# Nanobody mutations against Agathobacter MutT

The starting design was a nanobody (VHH) set against the DNA mismatch repair protein MutT from Agathobacter, or possibly one domain of it. All structures and outcomes here were computed, and none has been tested experimentally.

Target sequence: MEMIDIYDKNRRSTGMQLPRKTKLQPGQFMLYVLALIEGKDGKYLITQRALDKKWAAGEWEIPGGGVAAGESSHDAVIREVHEETGLDISNADIRLIDSYCNEDAESGDNYFADIYQIRTDIDLSKVVVDPHEVIDVRLATIDEIRQLHEEIGFLHYKRLCNALSAIPADQSDPS

Starting nanobody: DVQLVESGGGLVQPGGSLRLSCAASESISGLRTLAWYRQGPGEQRELVAVIMRGGDTTYADSVKGRFTISRDNAKNMVYLLMSNLRPEDTAVYYCNRNVLDPWGQGTQVTVSS

Predicted complex (target, then binder):
């Protein structure tokens, strides 16, 4: 059973651990990570959710997931990228570019999310996914991501756009 | 661009079967994902079935257990075998790699007594 650390509204550890799928109560938060993996050509690695997922079936997203109990956010993004794509980013340029808080008291969908920018070479032929979870993988420009969001759905789209707009121009350009 | 041409639609009775075909203009062996979509009258286009290069498949809940997607890389063909058809399966069916590529004309399936 995967356990998560519980944080308060100020992102301070409470010392409590709960099973990953626990419905969080008001004032209880988990940590979540998102991996904005950018290849040399300025395109982002994105995945499409399987059709039988309970929520957001068939929608697109960037790799990510929950931070496990006793795990740092930084280590979690490395683990989640490896689990979902087979890519080892431990030696890549990994930068925290944004953090945000989501609170939904009705659903218990309460989390702090860290968005990491990861610049690395991407060989799509070496990406390995679980076909029960992911039905497509591609490299996409931000304009293609916008189109996917409009036509199907792209998880966390507005949050990703906000994060990208906060990056200074000299850091976002390929060198 | 790979052109994908749908065929095999028609009128069929409830409970019947039909096989749709999708012929590609170029090799499909390297394409990671191929899919069937459908659009009913006045409805949005929905993703129905997906087949990946390794042969793994996934289906929308509405068709799971009744539809089978397959691919024949040697013939550059994708198929959708539809069984136990229902009136709600009436739609134009499209074959595509993903929504970012141009759509073909589709093939009409009508399930009616």
């Amino acid at each position: 059973m995967e356990m998560i650390d519980i944080y308060d509204k100020n992102r301070r550890s409470t010392g409590m651990q709960l099973p990953r799928k626990t419905k969080l109560q008001p004032g209880q938060f988990m940590l979540y990570v998102l991996a904005l993996i950018e290849g040399k050509d300025g395109k982002y690695l994105i995945t499409q959710r399987a059709l039988d997922k309970k929520w957001a079936a068939g929608e697109w997203e960037i790799p990510g997931g929950g931070v496990a109990a006793g795990e740092s956010s930084h280590d979690a993004v490395i683990r989640e990228v490896h689990e979902e794509t087979g890519l080892d980013i431990s030696n890549a340029d990994i930068r925290l570019i944004d953090s945000y808080c989501n609170e939904d008291a009705e659903s218990g969908d309460n989390y702090f999310a860290d968005i990491y920018q990861i610049r690395t070479d991407i060989d799509l032929s070496k990406v390995v996914v679980d076909p029960h979870e992911v039905i497509d993988v591609r490299l996409a420009t931000i304009d293609e991501i916008r189109q996917l969001h409009e036509e199907i759905g792209f998880l966390h789209y507005k949050r990703l756009c906000n994060a990208l707009s906060a990056i200074p121009a000299d850091q976002s350009d390929p060198s | 661009d790979v052109q994908l041409v749908e065929s095999g639609g028609g009128l069929v009775q409830p409970g019947g079967s039909l096989r749709l075909s999708c012929a590609a203009s170029e090799s499909i062996s390297g394409l990671r994902t191929l899919a069937w979509y459908r659009q009913g009258p006045g409805e949005q286009r929905e993703l129905v079935a997906v087949i990946m290069r390794g042969g793994d498949t996934t289906y929308a809940d509405s068709v799971k257990g009744r539809f089978t997607i397959s691919r024949d890389n040697a013939k550059n063909m994708v198929y959708l075998l539809m069984s136990n058809l229902r009136p709600e399966d009436t739609a134009v069916y499209y074959c595509n790699r993903n929504v970012l590529d141009p759509w073909g004309q589709g093939t009409q399936v009508t399930v009616s007594s």

Numbering runs sequentially along each chain, not by an antibody scheme.

In CDR1, Arg32 hydrogen-bonded to the backbone of target Leu124, and Thr33 to target Asp136 and the Ile135 backbone. CDR2 covered the target's Leu51, Pro131 and Ile135. CDR3 lay against target Arg138 and the helix spanning Glu144 to Ile152. From the framework, Leu47 touched target Leu51, and Lys64 formed a salt bridge with target Asp52.

## Thr58→Tyr

Computed binding went down with Thr58→Tyr in CDR2. Threonine had rested against target Leu51 and Ile135, but the tyrosine candidate could not be placed reliably on the target. The ring may have been too large for that space.

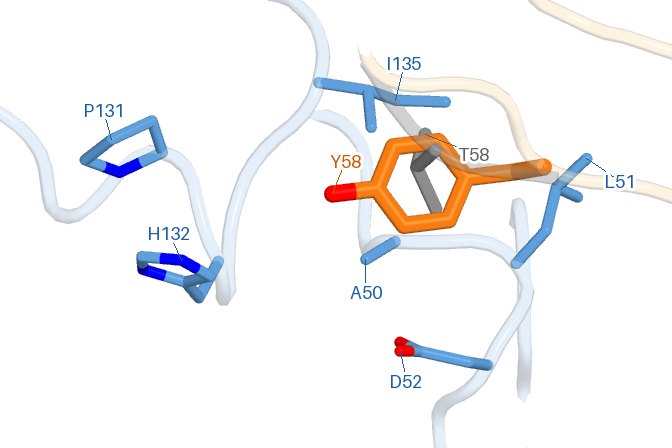
Thr58→Tyr near target Leu51, Asp52 and Ile135, with the old side chain gray, the new one orange and target residues blue. Here and below, any dashes link polar atoms that lie close in one sampled model; the discussion ignores those that don't recur across predictions.

## Leu100→Ile

The CDR3 mutation Leu100→Ile was predicted to be damaging. Leucine had contacted target Arg138, Glu144, Gln147 and Leu148. Isoleucine gave no trustworthy binding geometry, so any explanation is tentative, but branching next to the backbone may have fitted poorly against the helix.

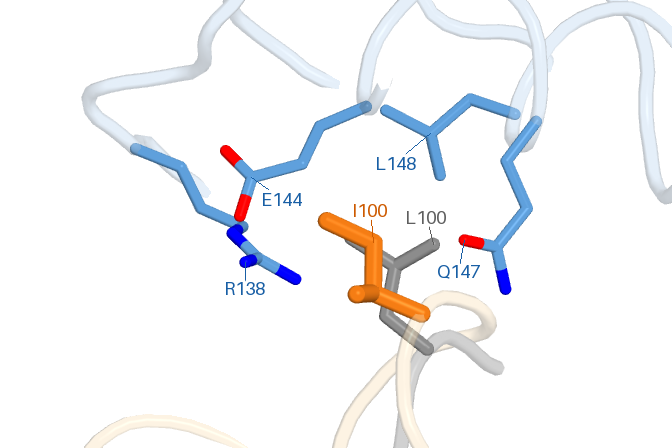
Leu100→Ile beside target Arg138, Glu144, Gln147 and Leu148.

## Asp56→Phe

Predicted affinity rose sharply with Asp56→Phe in CDR2, and this candidate became the running best. Aspartate had touched only target Pro131, whereas phenylalanine reached His132 as well. Proline rings pack well against aromatic faces, so this loop probably suited a ring better than a charged carboxylate.

Contacts also shifted elsewhere. Binder Tyr37 gained target Gln48 and Ile152, binder Gln44 bonded to the target's Glu150 backbone, and binder residues 58 and 100 lost some packing.

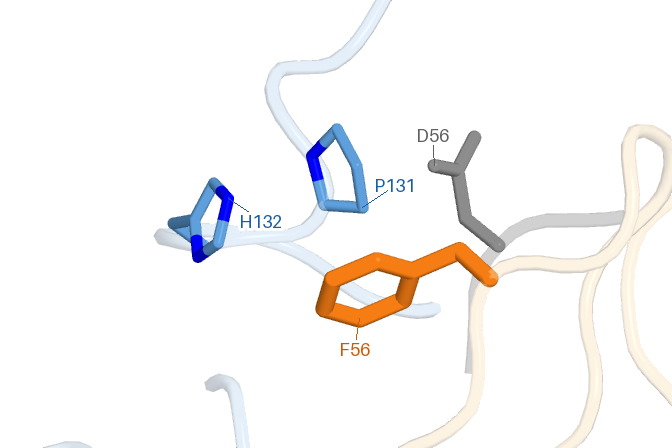
Asp56→Phe next to target Pro131 and His132.

## Asn98→Trp

Asn98→Trp in CDR3 was computed to be favorable and joined Phe56 in the running best. Asparagine had leaned on target Arg138 alone. Tryptophan kept that contact and added target Trp60 and Leu148, plausibly because its broad indole could span aromatic, aliphatic and arginine surfaces together. Binder Leu100 regained target Gln147, while the recent Tyr37 and Gln44 contacts disappeared, suggesting that they were dispensable.

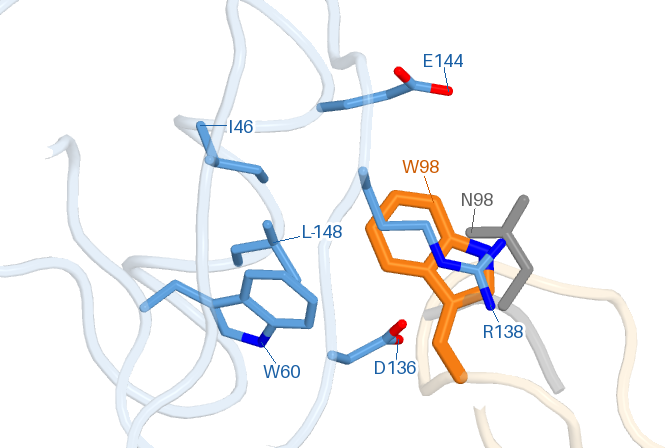
Asn98→Trp among target Trp60, Arg138 and Leu148.

## Thr58→Ser

Computed binding went up with Thr58→Ser, which was carried forward alongside Phe56 and Trp98. Threonine had offered only packing, against target Leu51 and Ile135. Serine stayed on Leu51 and also hydrogen-bonded to its backbone. Removing the methyl group may have let the hydroxyl approach the loop at a better angle.

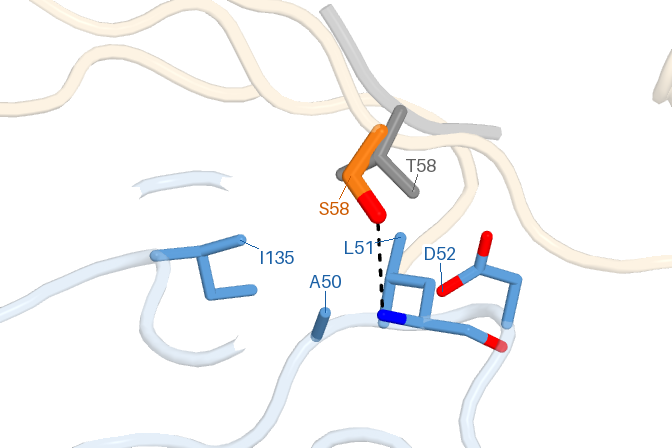
Thr58→Ser near target Leu51 and Ile135.

## Val99→Ile

Val99→Ile in CDR3 was predicted to be tolerated, without a gain, and was not kept. Valine had only grazed target Leu148 and Glu151. Isoleucine pressed more fully on Glu151, but covering a charged side chain probably offered little. Binder Arg32 lost a hydrogen bond that it made to the backbone of target Val127 in the running best.

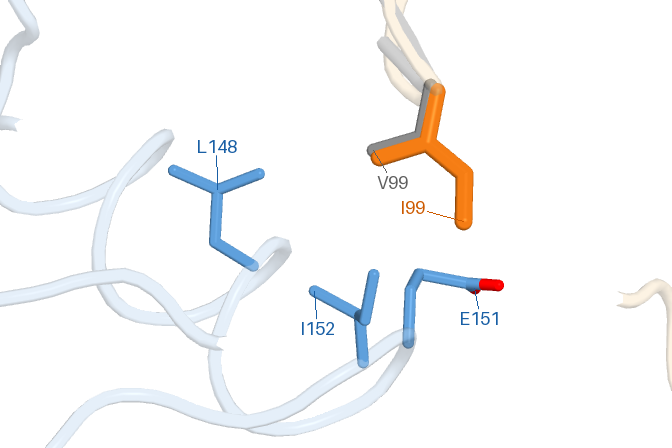
Val99→Ile beside target Leu148, Glu151 and Ile152.

## Ser58→Arg

Predicted affinity fell steeply with Ser58→Arg. Arginine formed a salt bridge with target Asp52, bonded to the His132 backbone and lay against His132 and Ile135. However, it gave up both of serine's interactions with target Leu51. The new contacts apparently could not repay that loss and the cost of accommodating a long, charged side chain.

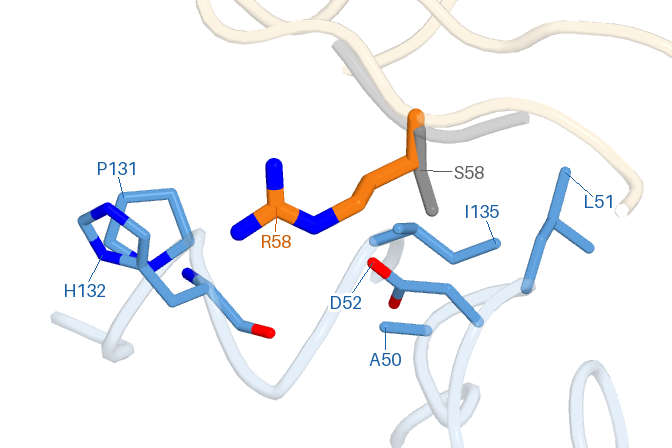
Ser58→Arg among target Leu51, Asp52, His132 and Ile135.

## Leu100→Gly

Leu100→Gly ranked far worse than the running best. Leucine had covered target Glu144, Gln147 and Leu148, while glycine scarcely reached Gln147. Binder Val99 moved onto Leu148, and binder Arg32 lost target Val127 and Val137. Removing the side chain likely left the helix face uncovered and may have loosened CDR3.

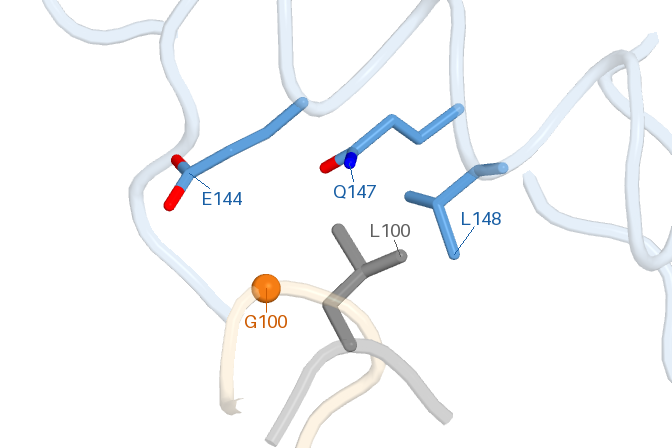
Leu100→Gly opposite target Glu144, Gln147 and Leu148.

## Trp98→Asn

The reversion Trp98→Asn was computed to be unfavorable. Asparagine retained target Arg138 and hydrogen-bonded to Asp136, but abandoned Trp60 and Leu148. The bond from binder Arg32 to target Val127 also went. As in the forward mutation, broad packing seemed more valuable here than a small polar group.

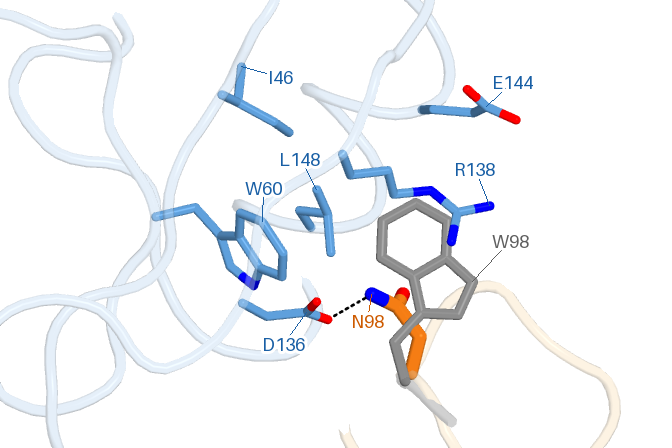
Trp98→Asn near target Trp60, Asp136, Arg138 and Leu148.

## Phe56→Tyr

Predicted affinity held about level with Phe56→Tyr, so phenylalanine stayed. Both rings sat on target Pro131, and the hydroxyl found no partner, suggesting that the ring was what mattered. Binder Arg32 again lost its bond to target Val127, evidently at little cost.

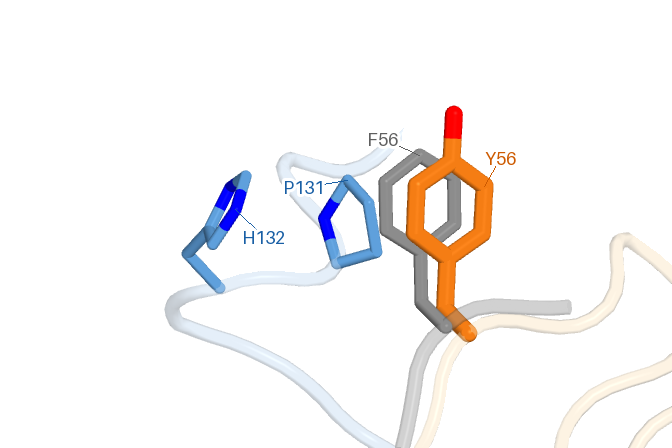
Phe56→Tyr next to target Pro131 and His132.

## Tyr59→Asp

Tyr59→Asp in CDR2 ranked about the same as the running best and was not adopted. Either residue merely brushed target Leu51 and Asp52, and the Arg32 bond to target Val127 lapsed once more. This position was probably too peripheral for size or charge to matter much.

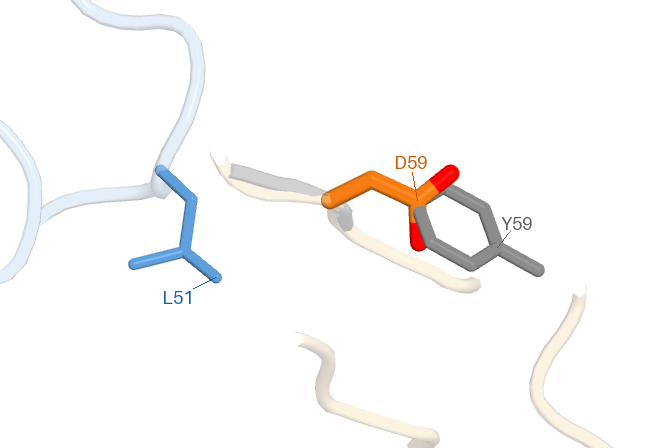
Tyr59→Asp near target Leu51.

## Leu100→Phe

Computed binding was essentially unchanged by Leu100→Phe, and leucine was retained. Phenylalanine covered the same target residues, Glu144, Gln147 and Leu148, although binder Trp98 lost its hold on Leu148. Taken with the glycine and isoleucine results, this suggested a need for hydrophobic bulk that branches farther from the backbone.

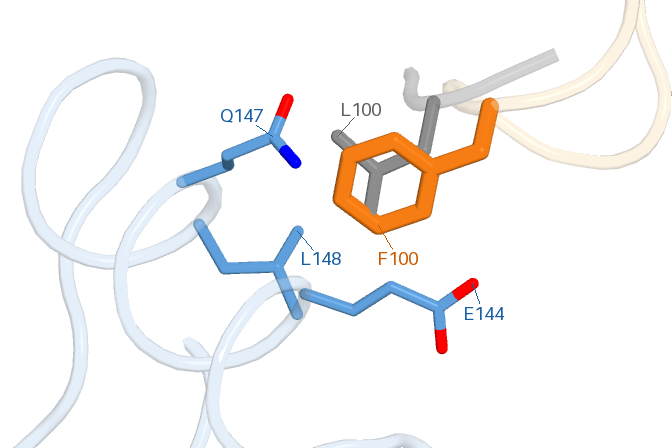
Leu100→Phe against target Glu144, Gln147 and Leu148.

## Ser58→Ile

Ser58→Ile was predicted to be severely damaging. Serine's hydroxyl had been available to bond with the backbone of target Leu51, whereas isoleucine has none, and the candidate yielded no dependable complex. All the variants at this position were consistent with a tight site preferring a small polar residue.

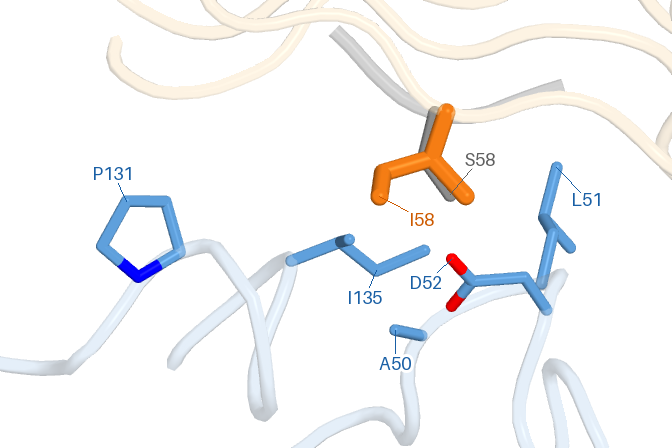
Ser58→Ile near target Leu51, Asp52 and Ile135.

## Thr33→His

Predicted affinity fell with Thr33→His in CDR1. Histidine preserved the hydrogen bond to the backbone of target Ile135 and still touched Asp136, but lost threonine's hydrogen bond to Asp136. The short hydroxyl was probably better placed for that carboxylate than an imidazole.

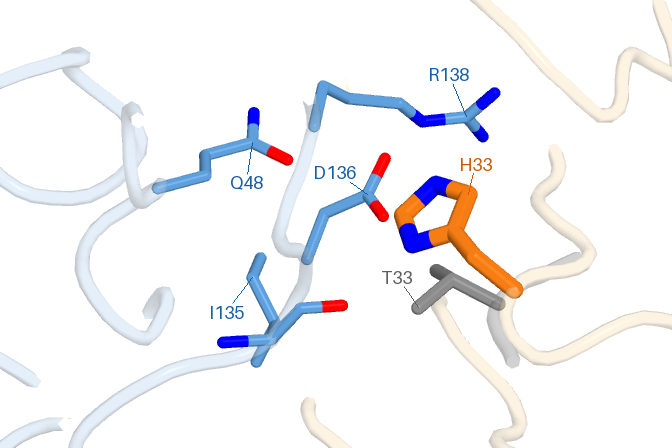
Thr33→His beside target Ile135 and Asp136.

## Val50→Ile

Val50→Ile in CDR2 ranked worse and was dropped. Both side chains packed against target Ile135. Binder Arg32 lost its bond to target Val127, but so had several neutral candidates, so the contacts did not explain the decline.

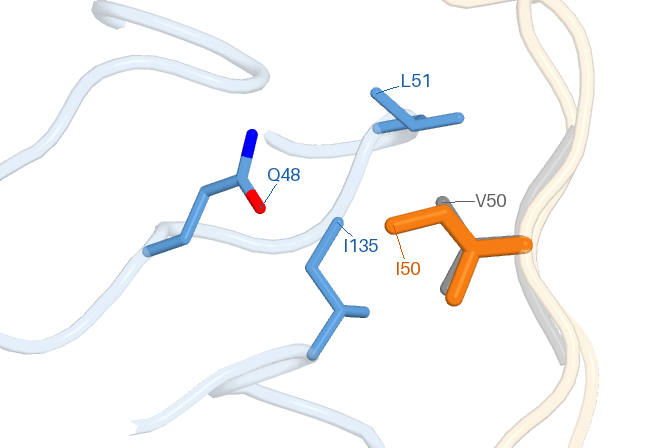
Val50→Ile near target Gln48, Leu51 and Ile135.

## The resulting design

The best design overall carried Asp56→Phe + Thr58→Ser + Asn98→Trp. Its predicted binding was far better than that of the start, and its interface was modelled with confidence.

Resulting nanobody: DVQLVESGGGLVQPGGSLRLSCAASESISGLRTLAWYRQGPGEQRELVAVIMRGGFTSYADSVKGRFTISRDNAKNMVYLLMSNLRPEDTAVYYCNRWVLDPWGQGTQVTVSS

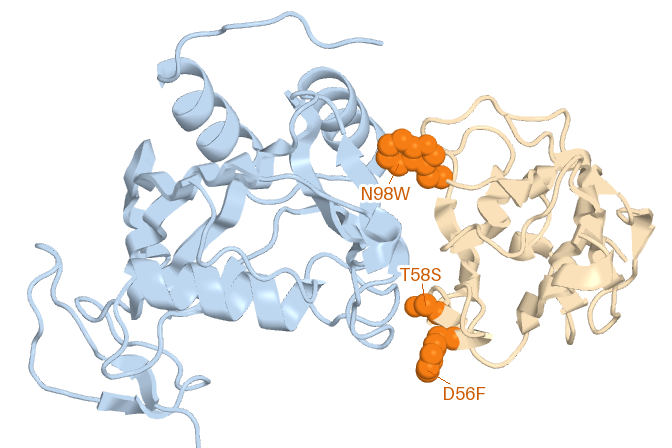
The whole complex, with the target pale blue, the binder pale orange and the side chains that differ from the start as orange spheres.

## What the target wants from a binder

The predictions favored an aromatic ring at binder position 56 over target Pro131, and tryptophan at 98 across target Trp60, Arg138 and Leu148. They favored serine at 58, bonded to the backbone of target Leu51, and leucine or phenylalanine at 100 against the helix. Thr33, bonded to target Asp136, and Val50, on target Ile135, each outranked the one larger replacement tried.

Binder Arg32, Leu47, Met52, Lys64 and the Arg97 backbone also contacted the target in the best design but were never varied. Positions 59 and 99 accepted their single substitutions without benefit.

The predictions argued against bulky residues at 58, even one offering a salt bridge, against glycine or isoleucine at 100, and against returning 56 or 98 to their original small polar side chains.